# Substitutions in a nanobody against a Spo0A homolog

The target was the stage 0 sporulation protein A homolog from Proteiniborus, possibly a single domain of it.

Target sequence: MNPRVLCVDDQYGIRVLLKEILKSDYEVMTVETGEEAIENVWKFAPHVVILDMKLSKMKGTDVLKSIKEINCSIGTIILTGYQDSDLINEIKKSNPEKIIFKPFDIEQIKNSVKELVENSIENTQVS

Starting nanobody (VHH): QVQLQESGGGLVQAGGSLRLSCAASGNLSGLNKMGWYRQAPGKERELVAGIATSGYTYYADSVKGRFTISRDNAKNTVYLQMNSLKPEDTAVYYCAVTIYERGRVLQIYTYWGQGTQVTVSS

Modelled complex:
């Protein structure tokens, strides 16, 4: 069974690109809204979520927070622009595993997904 | 292995209420999410409501305000309180649980109940 990757981006070209570069090694789903992303964290049960911060209806940071509240073992890769330090600080509060700045390198994406899948040994918080 | 025991389905008139229960047993190490799906004849299975071990809840738009999901952590049991039922809610309702299992790569398993019929007459 291939690991599952959920890609969340409201730009069609990015969704197509991410699917094309990842589909040979992973089961890939792409969605364009934060609401669809949260629904598919349940239905698709991804190992890794690639999440664009710039979404039309929900703040990307609220989506990230929800994903972590649902399951903190889901690997999260954040896509964002470089130019907002307040956004970066807010993102870091939810402890994403990777932050990738746009424009991004295809190999950077592939390597980050591989790393998170291979390092997705149980992220248990002993309570 | 995980075993799921569903109960609470049946026939009810429109406007009525039903409460579904699903008790999970077996090796629940790594249990993350419990929830309810439904499938009407000729339609794809859809997620109705879910509850994560953190307490986070999800509801499909079609059931918001009418259905409430809850969990008894001591009994590993999830409940779906269904109020103001409509003929459109008629479906087989399935309990599902998701287990995250440790290994070299994290394995994610979903276990399904046998389903319970809910029929809402007009």
């Amino acid at each position: 069974m291939n690991p599952r990757v959920l890609c969340v981006d409201d730009q069609y070209g990015i969704r197509v690109l991410l699917k094309e570069i990842l589909k040979s090694d992973y089961e890939v789903m792409t969605v364009e809204t934060g609401e669809e992303a949260i629904e598919n964290v349940w239905k698709f049960a991804p190992h890794v979520v690639i999440l664009d911060m710039k979404l039309s209806k929900m703040k990307g940071t609220d989506v990230l927070k929800s994903i972590k509240e649902i399951n903190c073992s889901i690997g999260t890769i954040i896509l964002t622009g470089y130019q907002d330090s307040d956004l970066i600080n807010e993102i870091k509060k939810s402890n994403p595993e990777k932050i990738i700045f746009k424009p991004f390198d295809i190999e950077q994406i592939k390597n980050s997904v591989k790393e998170l899948v291979e390092n997705s040994i149980e992220n248990t918080q002993v309570s | 292995q995980v075993q799921l025991q569903e109960s609470g389905g049946g026939l009810v008139q429109a406007g009525g209420s039903l409460r579904l229960s699903c008790a999970a047993s077996g090796n629940l190490s790594g249990l993350n999410k419990m929830g309810w799906y439904r499938q009407a004849p000729g339609k794809e299975r859809e997620l109705v409501a879910g509850i994560a071990t953190s307490g986070y809840t999800y509801y499909a738009d079609s059931v918001k305000g009418r259905f409430t999901i809850s969990r008894d952590n001591a009994k590993n049991t999830v409940y779906l309180q269904m109020n103001s039922l409509k003929p459109e809610d008629t479906a087989v309702y399935y309990c599902a649980v998701t287990i995250y299992e440790r290994g070299r790569v994290l394995q994610i398993y979903t276990y399904w109940g046998q389903g319970t019929q809910v029929t809402v007459s007009s």

Residues are numbered sequentially along each chain, not by an antibody scheme. The site spanned the target helices bearing W42 and I70, the neighbouring loops around H47 and N71, and a stretch near the C-terminus.

In the starting model, binder K33, L47, Y56 and Y58 surrounded target W42, while A52, S54 and Y56 of CDR2 met target E69 and I70. Binder N32 and Y100 hydrogen-bonded to target N71, and L106 and I108 of CDR3 lay along the target's H47 loop.

All structures were predicted, and each outcome came from comparing computed interfaces, with nothing measured. Every design was made from, and judged against, the best one so far, the incumbent.

## K33G

K33G gave a large predicted gain and became the incumbent. The CDR1 lysine had rested against target W42, whereas glycine made no steady contact. Binder Y56 also left W42, but CDR3 engaged further: Y100 reached target S73, and the backbones of G103 and L106 hydrogen-bonded to target N119 and V117, respectively. A charged side chain may have been costly on this largely nonpolar patch.

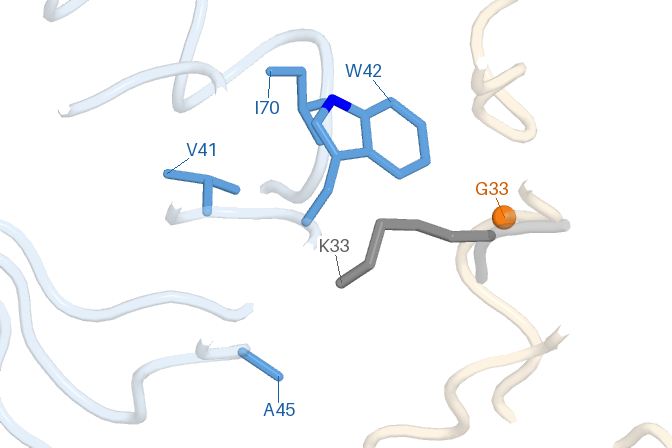
K33G beside target V41, W42, A45 and I70, with the old side chain gray, the new one orange and target residues blue. Here and below, any dashes link polar atoms that lie close in one sampled model; the text goes by what most predictions agree on, which may be fewer bonds.

## I108K

With I108K, predicted binding was much weaker, and the isoleucine stayed. This CDR3 residue had sat against target A45 and H47, and the lysine variant could not be placed reliably on the target. A long, charged chain was probably a poor replacement at a compact nonpolar contact.

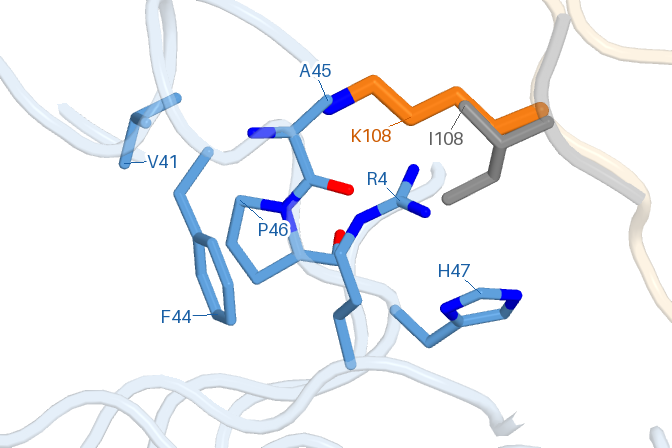
I108K laid onto the earlier design's pose, near target R4, A45, P46 and H47.

## G50V/R104Y

The pair G50V/R104Y was predicted to bind much worse and was dropped. In CDR2, G50 had only grazed target W42, and now both V50 and binder A52 pressed on it. In CDR3, R104 had skimmed target E118 and N119, while tyrosine lay against target I121. Binder R102 lost its hydrogen bond to target N119. Crowding at W42 was plausible, but the effects of the two substitutions could not be separated.

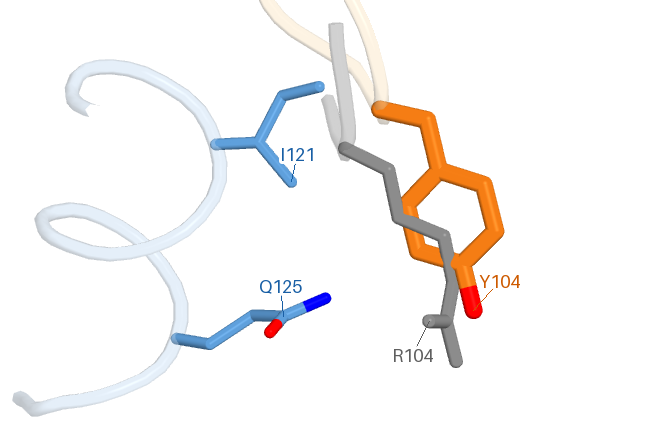
R104Y with target I121 and Q125.

## I108V

I108V left predicted binding about the same, so the incumbent stood. Valine kept the contact with target H47 but no longer reached A45, and the hydrogen bond from binder R102 to target N119 disappeared. A shorter side chain with the same beta branch apparently sufficed.

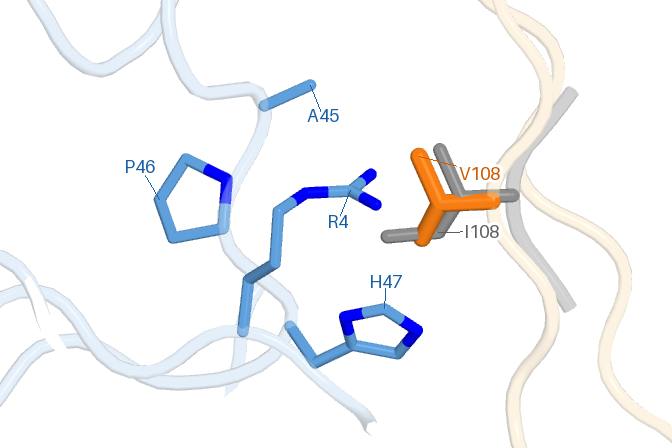
I108V with target R4, A45, P46 and H47.

## Y56V/R102N

Y56V/R102N made the modelled interaction much weaker, and neither substitution was kept. The CDR2 tyrosine had stretched across target S66, E69 and I70, of which valine reached only E69. The CDR3 arginine had hydrogen-bonded to target N119 and the S73 backbone, whereas asparagine found no stable partner. Both replacements shortened a side chain that reached the target, and either could have caused the loss.

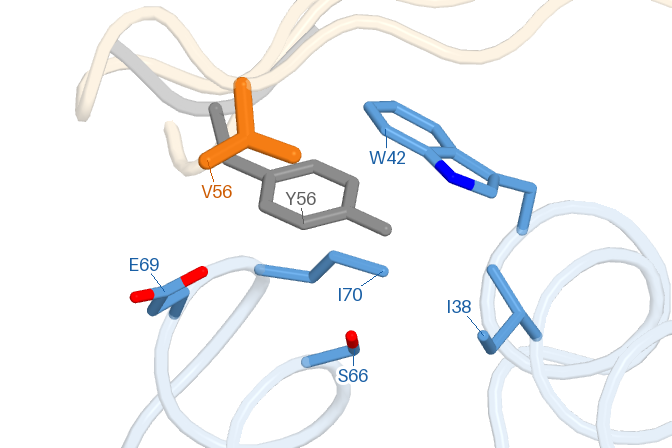
Y56V with target W42, S66, E69 and I70.

## M34N

Predicted binding was essentially unchanged by M34N, which was not carried forward. Methionine and asparagine alike made only marginal contact with target W42. This CDR1 side chain seemed to contribute little to the interface, which would explain why a change in polarity hardly registered.

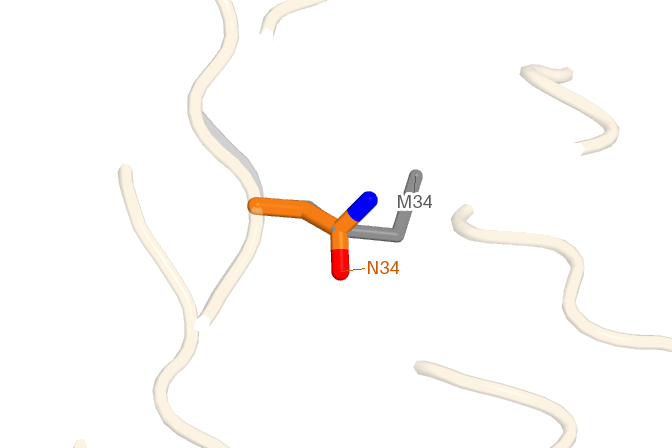
M34N, with no target residue close enough to be drawn.

## G50N/Y58N

G50N/Y58N brought a large predicted loss and was discarded. In the incumbent's CDR2, Y58 lay against target E39 and W42, with G50 at the fringe of the same tryptophan. The variant had no dependable pose. Removing an aromatic face or adding a polar amide beside the indole could each have hurt.

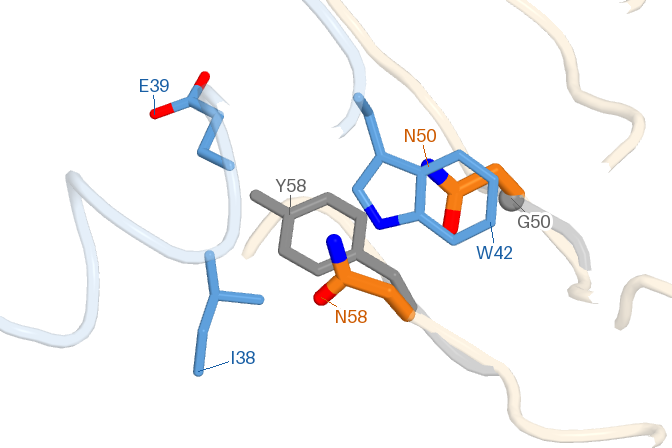
G50N/Y58N laid onto the earlier design's pose, near target I38, E39 and W42.

## N32A/G50H

The N32A/G50H design was expected to be a much weaker binder, leaving the incumbent in place. In CDR1, N32 had leaned on target N71, which alanine scarcely reached. Histidine at 50 contacted target W42, as did binder A52, echoing the valine design. CDR3 lost hydrogen bonds from R102 to target N119 and from L106 to target V117. Extra contact with W42 again accompanied a loss, although the truncation at 32 could also have been responsible.

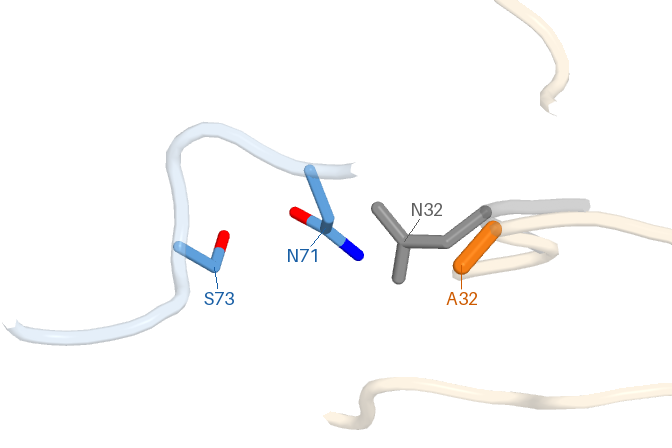
N32A with target N71 and S73.

## Y56W

Y56W was predicted to bind far worse, so tyrosine was retained. Tryptophan preserved the CDR2 contacts with target S66, E69 and I70, extended to I38 and added a hydrogen bond to E69. These contacts did not explain the result. Perhaps the larger ring fitted only at some cost in geometry.

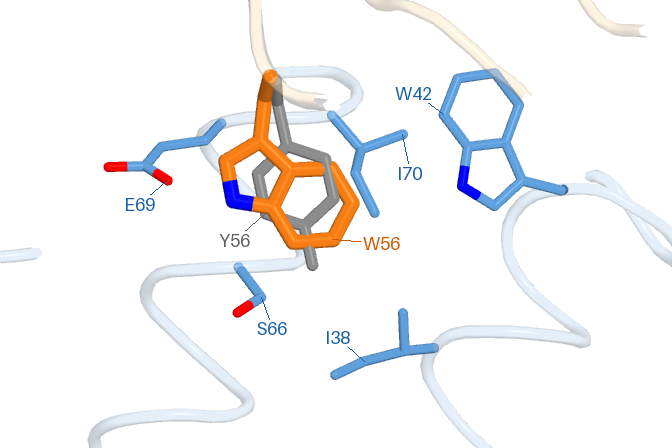
Y56W among target I38, W42, S66, E69 and I70.

## G50R

G50R weakened predicted binding sharply and was rejected. Where glycine had just brushed target W42, arginine left the complex without a reliable arrangement. Here the loss belonged to position 50 alone. Together with the paired designs carrying valine, asparagine and histidine, it suggested that this spot had little room for a side chain.

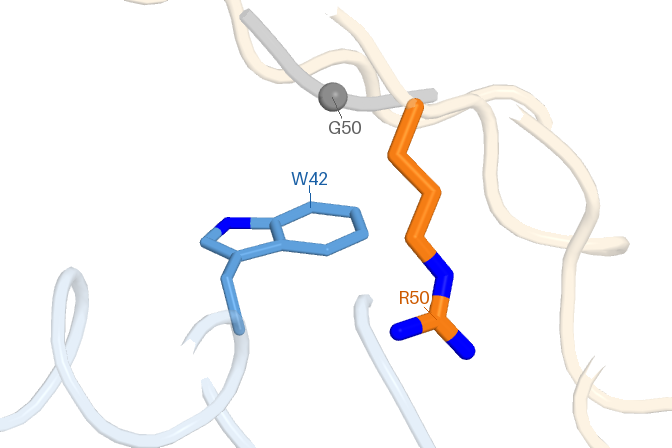
G50R laid onto the earlier design's pose, beside target W42.

## L106R

The modelled interaction got weaker with L106R, and leucine stayed. That CDR3 residue had rested on target H47 while its backbone hydrogen-bonded to H47 and V117. Arginine bonded instead to the backbone of target S73 and, through its own backbone, to target S120. Binder R102 and G103 also lost their bonds to target N119. The new polar contacts apparently did not make up for the way leucine had seated the loop.

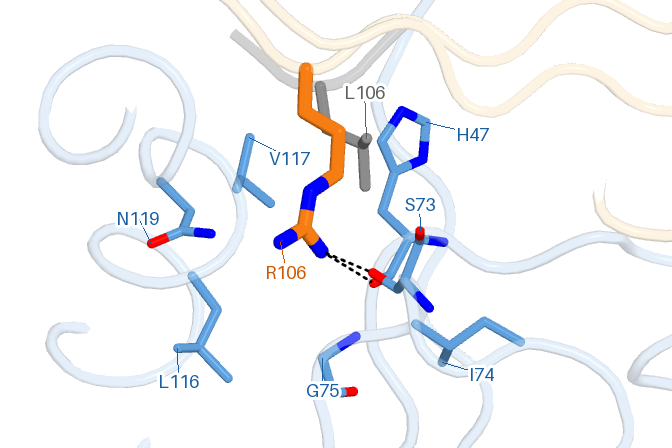
L106R with target H47, S73, V117 and N119.

## A52P

A52P produced a large predicted loss and was not adopted. Alanine had touched target I70, and proline added target W42 and E69, while binder Y56 came away from target S66. The ring may have crowded the site or constrained the CDR2 backbone unfavorably.

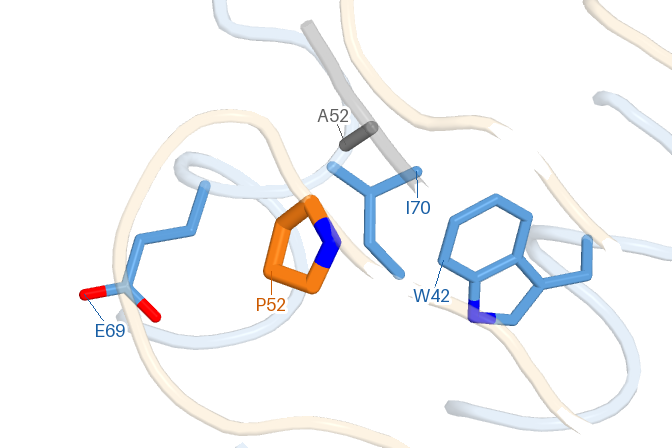
A52P with target W42, E69 and I70.

## I108L

For I108L, predicted binding was far weaker, and the incumbent held. Isoleucine had fitted against target A45 and H47, but its isomer yielded no trustworthy pose. Since valine was tolerated and neither leucine nor lysine was, the position seemed to need beta branching, with hydrophobicity alone being insufficient.

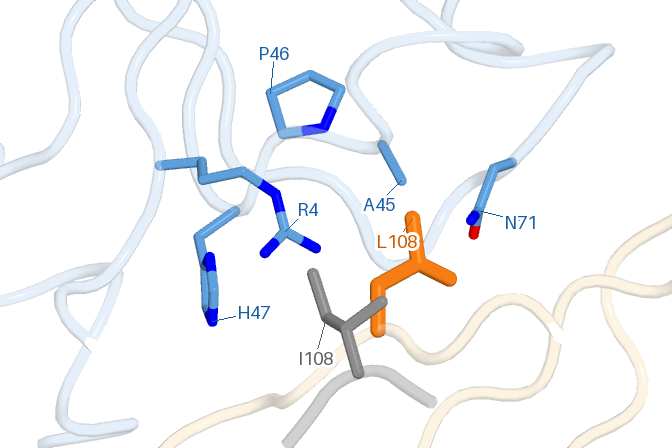
I108L laid onto the earlier design's pose, near target A45, P46 and H47.

## N32Q/I108V

N32Q/I108V was predicted to bind better, and both substitutions joined K33G in the incumbent. Glutamine, one methylene longer than asparagine, kept the contact with target N71 and hydrogen-bonded to target S73. Valine again touched target H47 without A45. Binder Y100 gained contact with target P46, while binder R102 let go of target N119. Because I108V alone had been neutral in the same background, the gain probably came from N32Q, by itself or in concert with the valine.

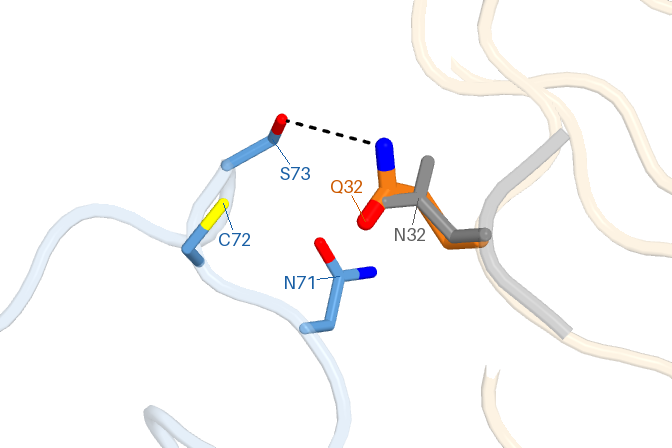
N32Q with target N71, C72 and S73.

## V105G

V105G made no appreciable difference to predicted binding and was left behind. The CDR3 valine had only grazed target V117, and glycine made similarly faint contacts from V117 to S120. A backbone hydrogen bond between binder R104 and target N119 was lost at no evident cost.

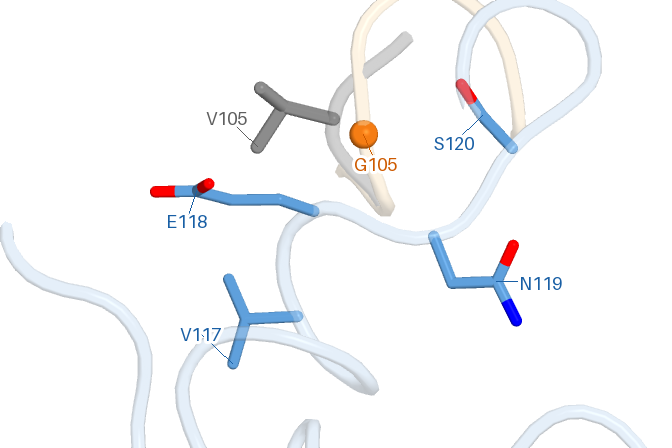
V105G along target V117, E118, N119 and S120.

## R104F

The R104F design was expected to be a weaker binder, so arginine remained. Both residues made the same backbone hydrogen bond with target N119, and the contacts offered no explanation. Losing a positive charge near the target's acidic C-terminal stretch was one possibility, also compatible with the earlier design containing R104Y.

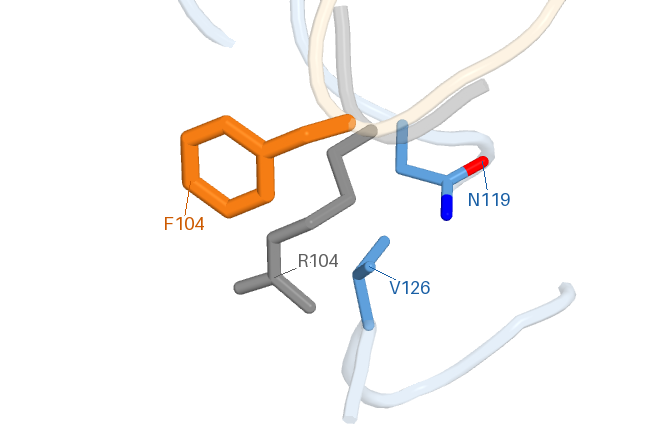
R104F with target N119 and V126.

## Q32S

With Q32S the modelled interaction became much weaker, and glutamine was kept. Glutamine had engaged target N71 and S73. In the variant the pose shifted, leaving serine in glancing contact with the target's D105 and Q108. Binder Y100 lost its hold on target A45 and P46, and binder R104 its backbone bond to target N119. Serine may have been too short to secure CDR1 against the N71 loop.

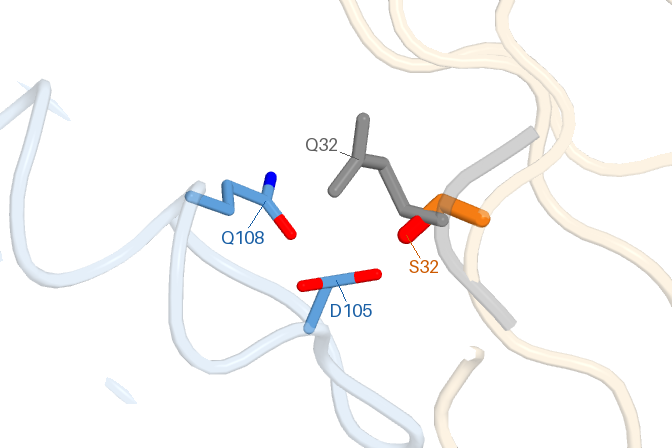
Q32S with the old binder laid onto the new pose, near target D105 and Q108.

## G33M

G33M strengthened predicted binding and entered the incumbent. Glycine had hardly reached target W42, whereas methionine nestled among target V41, W42, I70 and N71. The gain came despite the loss of binder Q32's hydrogen bond to target S73 and binder Y58's contact with target I38. Methionine resembles lysine in length and flexibility, so the original residue's drawback was probably its charge rather than its size.

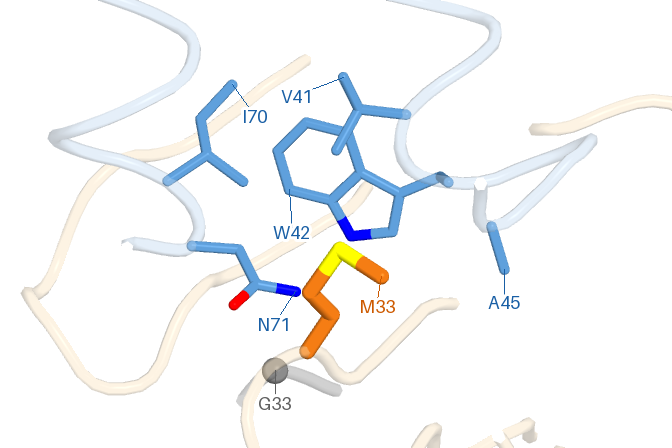
G33M among target V41, W42, A45, I70 and N71.

## The resulting design: N32Q/K33M/I108V

The best design overall carried N32Q/K33M/I108V and was predicted to bind far better than the starting nanobody, with a confidently modelled interface.

Final sequence: QVQLQESGGGLVQAGGSLRLSCAASGNLSGLQMMGWYRQAPGKERELVAGIATSGYTYYADSVKGRFTISRDNAKNTVYLQMNSLKPEDTAVYYCAVTIYERGRVLQVYTYWGQGTQVTVSS

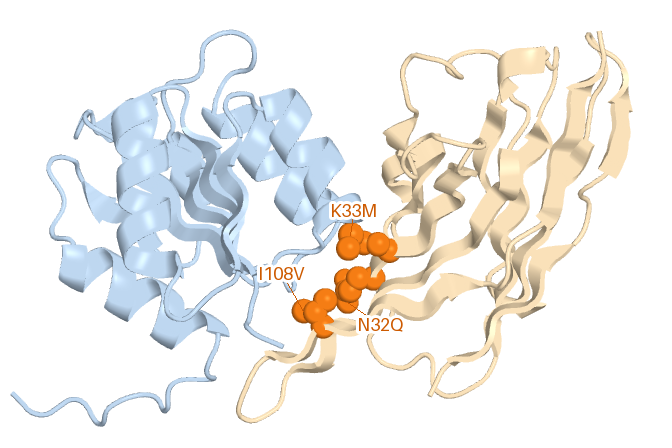
The whole final complex, with the target pale blue, the binder pale orange and the side chains changed by N32Q/K33M/I108V as orange spheres.

## What this target wants from a binder

The predictions favored a closely fitted, mostly nonpolar surface around target W42 and I70. On the binder, that meant methionine at 33 bridging the two, tyrosines at 56 and 58, and small residues at 50 and 52. Framework L47 lay against target W42 and K43, while binder Y37 and S54 hydrogen-bonded to the backbones of target W42 and E69, respectively.

At the target's N71 loop, they favored glutamine at binder position 32, alongside Y100. At target H47, they favored leucine at 106, with its backbone bonded to target V117, and a beta-branched valine or isoleucine at 108. Binder positions 34 and 105 each tolerated the one substitution tried.

The predictions argued against positive charge at 33, 50, 106 or 108, and against serine at 32, proline at 52, tryptophan at 56, phenylalanine at 104 and leucine at 108. Every design that replaced G50 also fared much worse, although only arginine was tested alone. Around target W42, added bulk brought a predicted gain only when an uncharged, flexible side chain filled the space at binder position 33.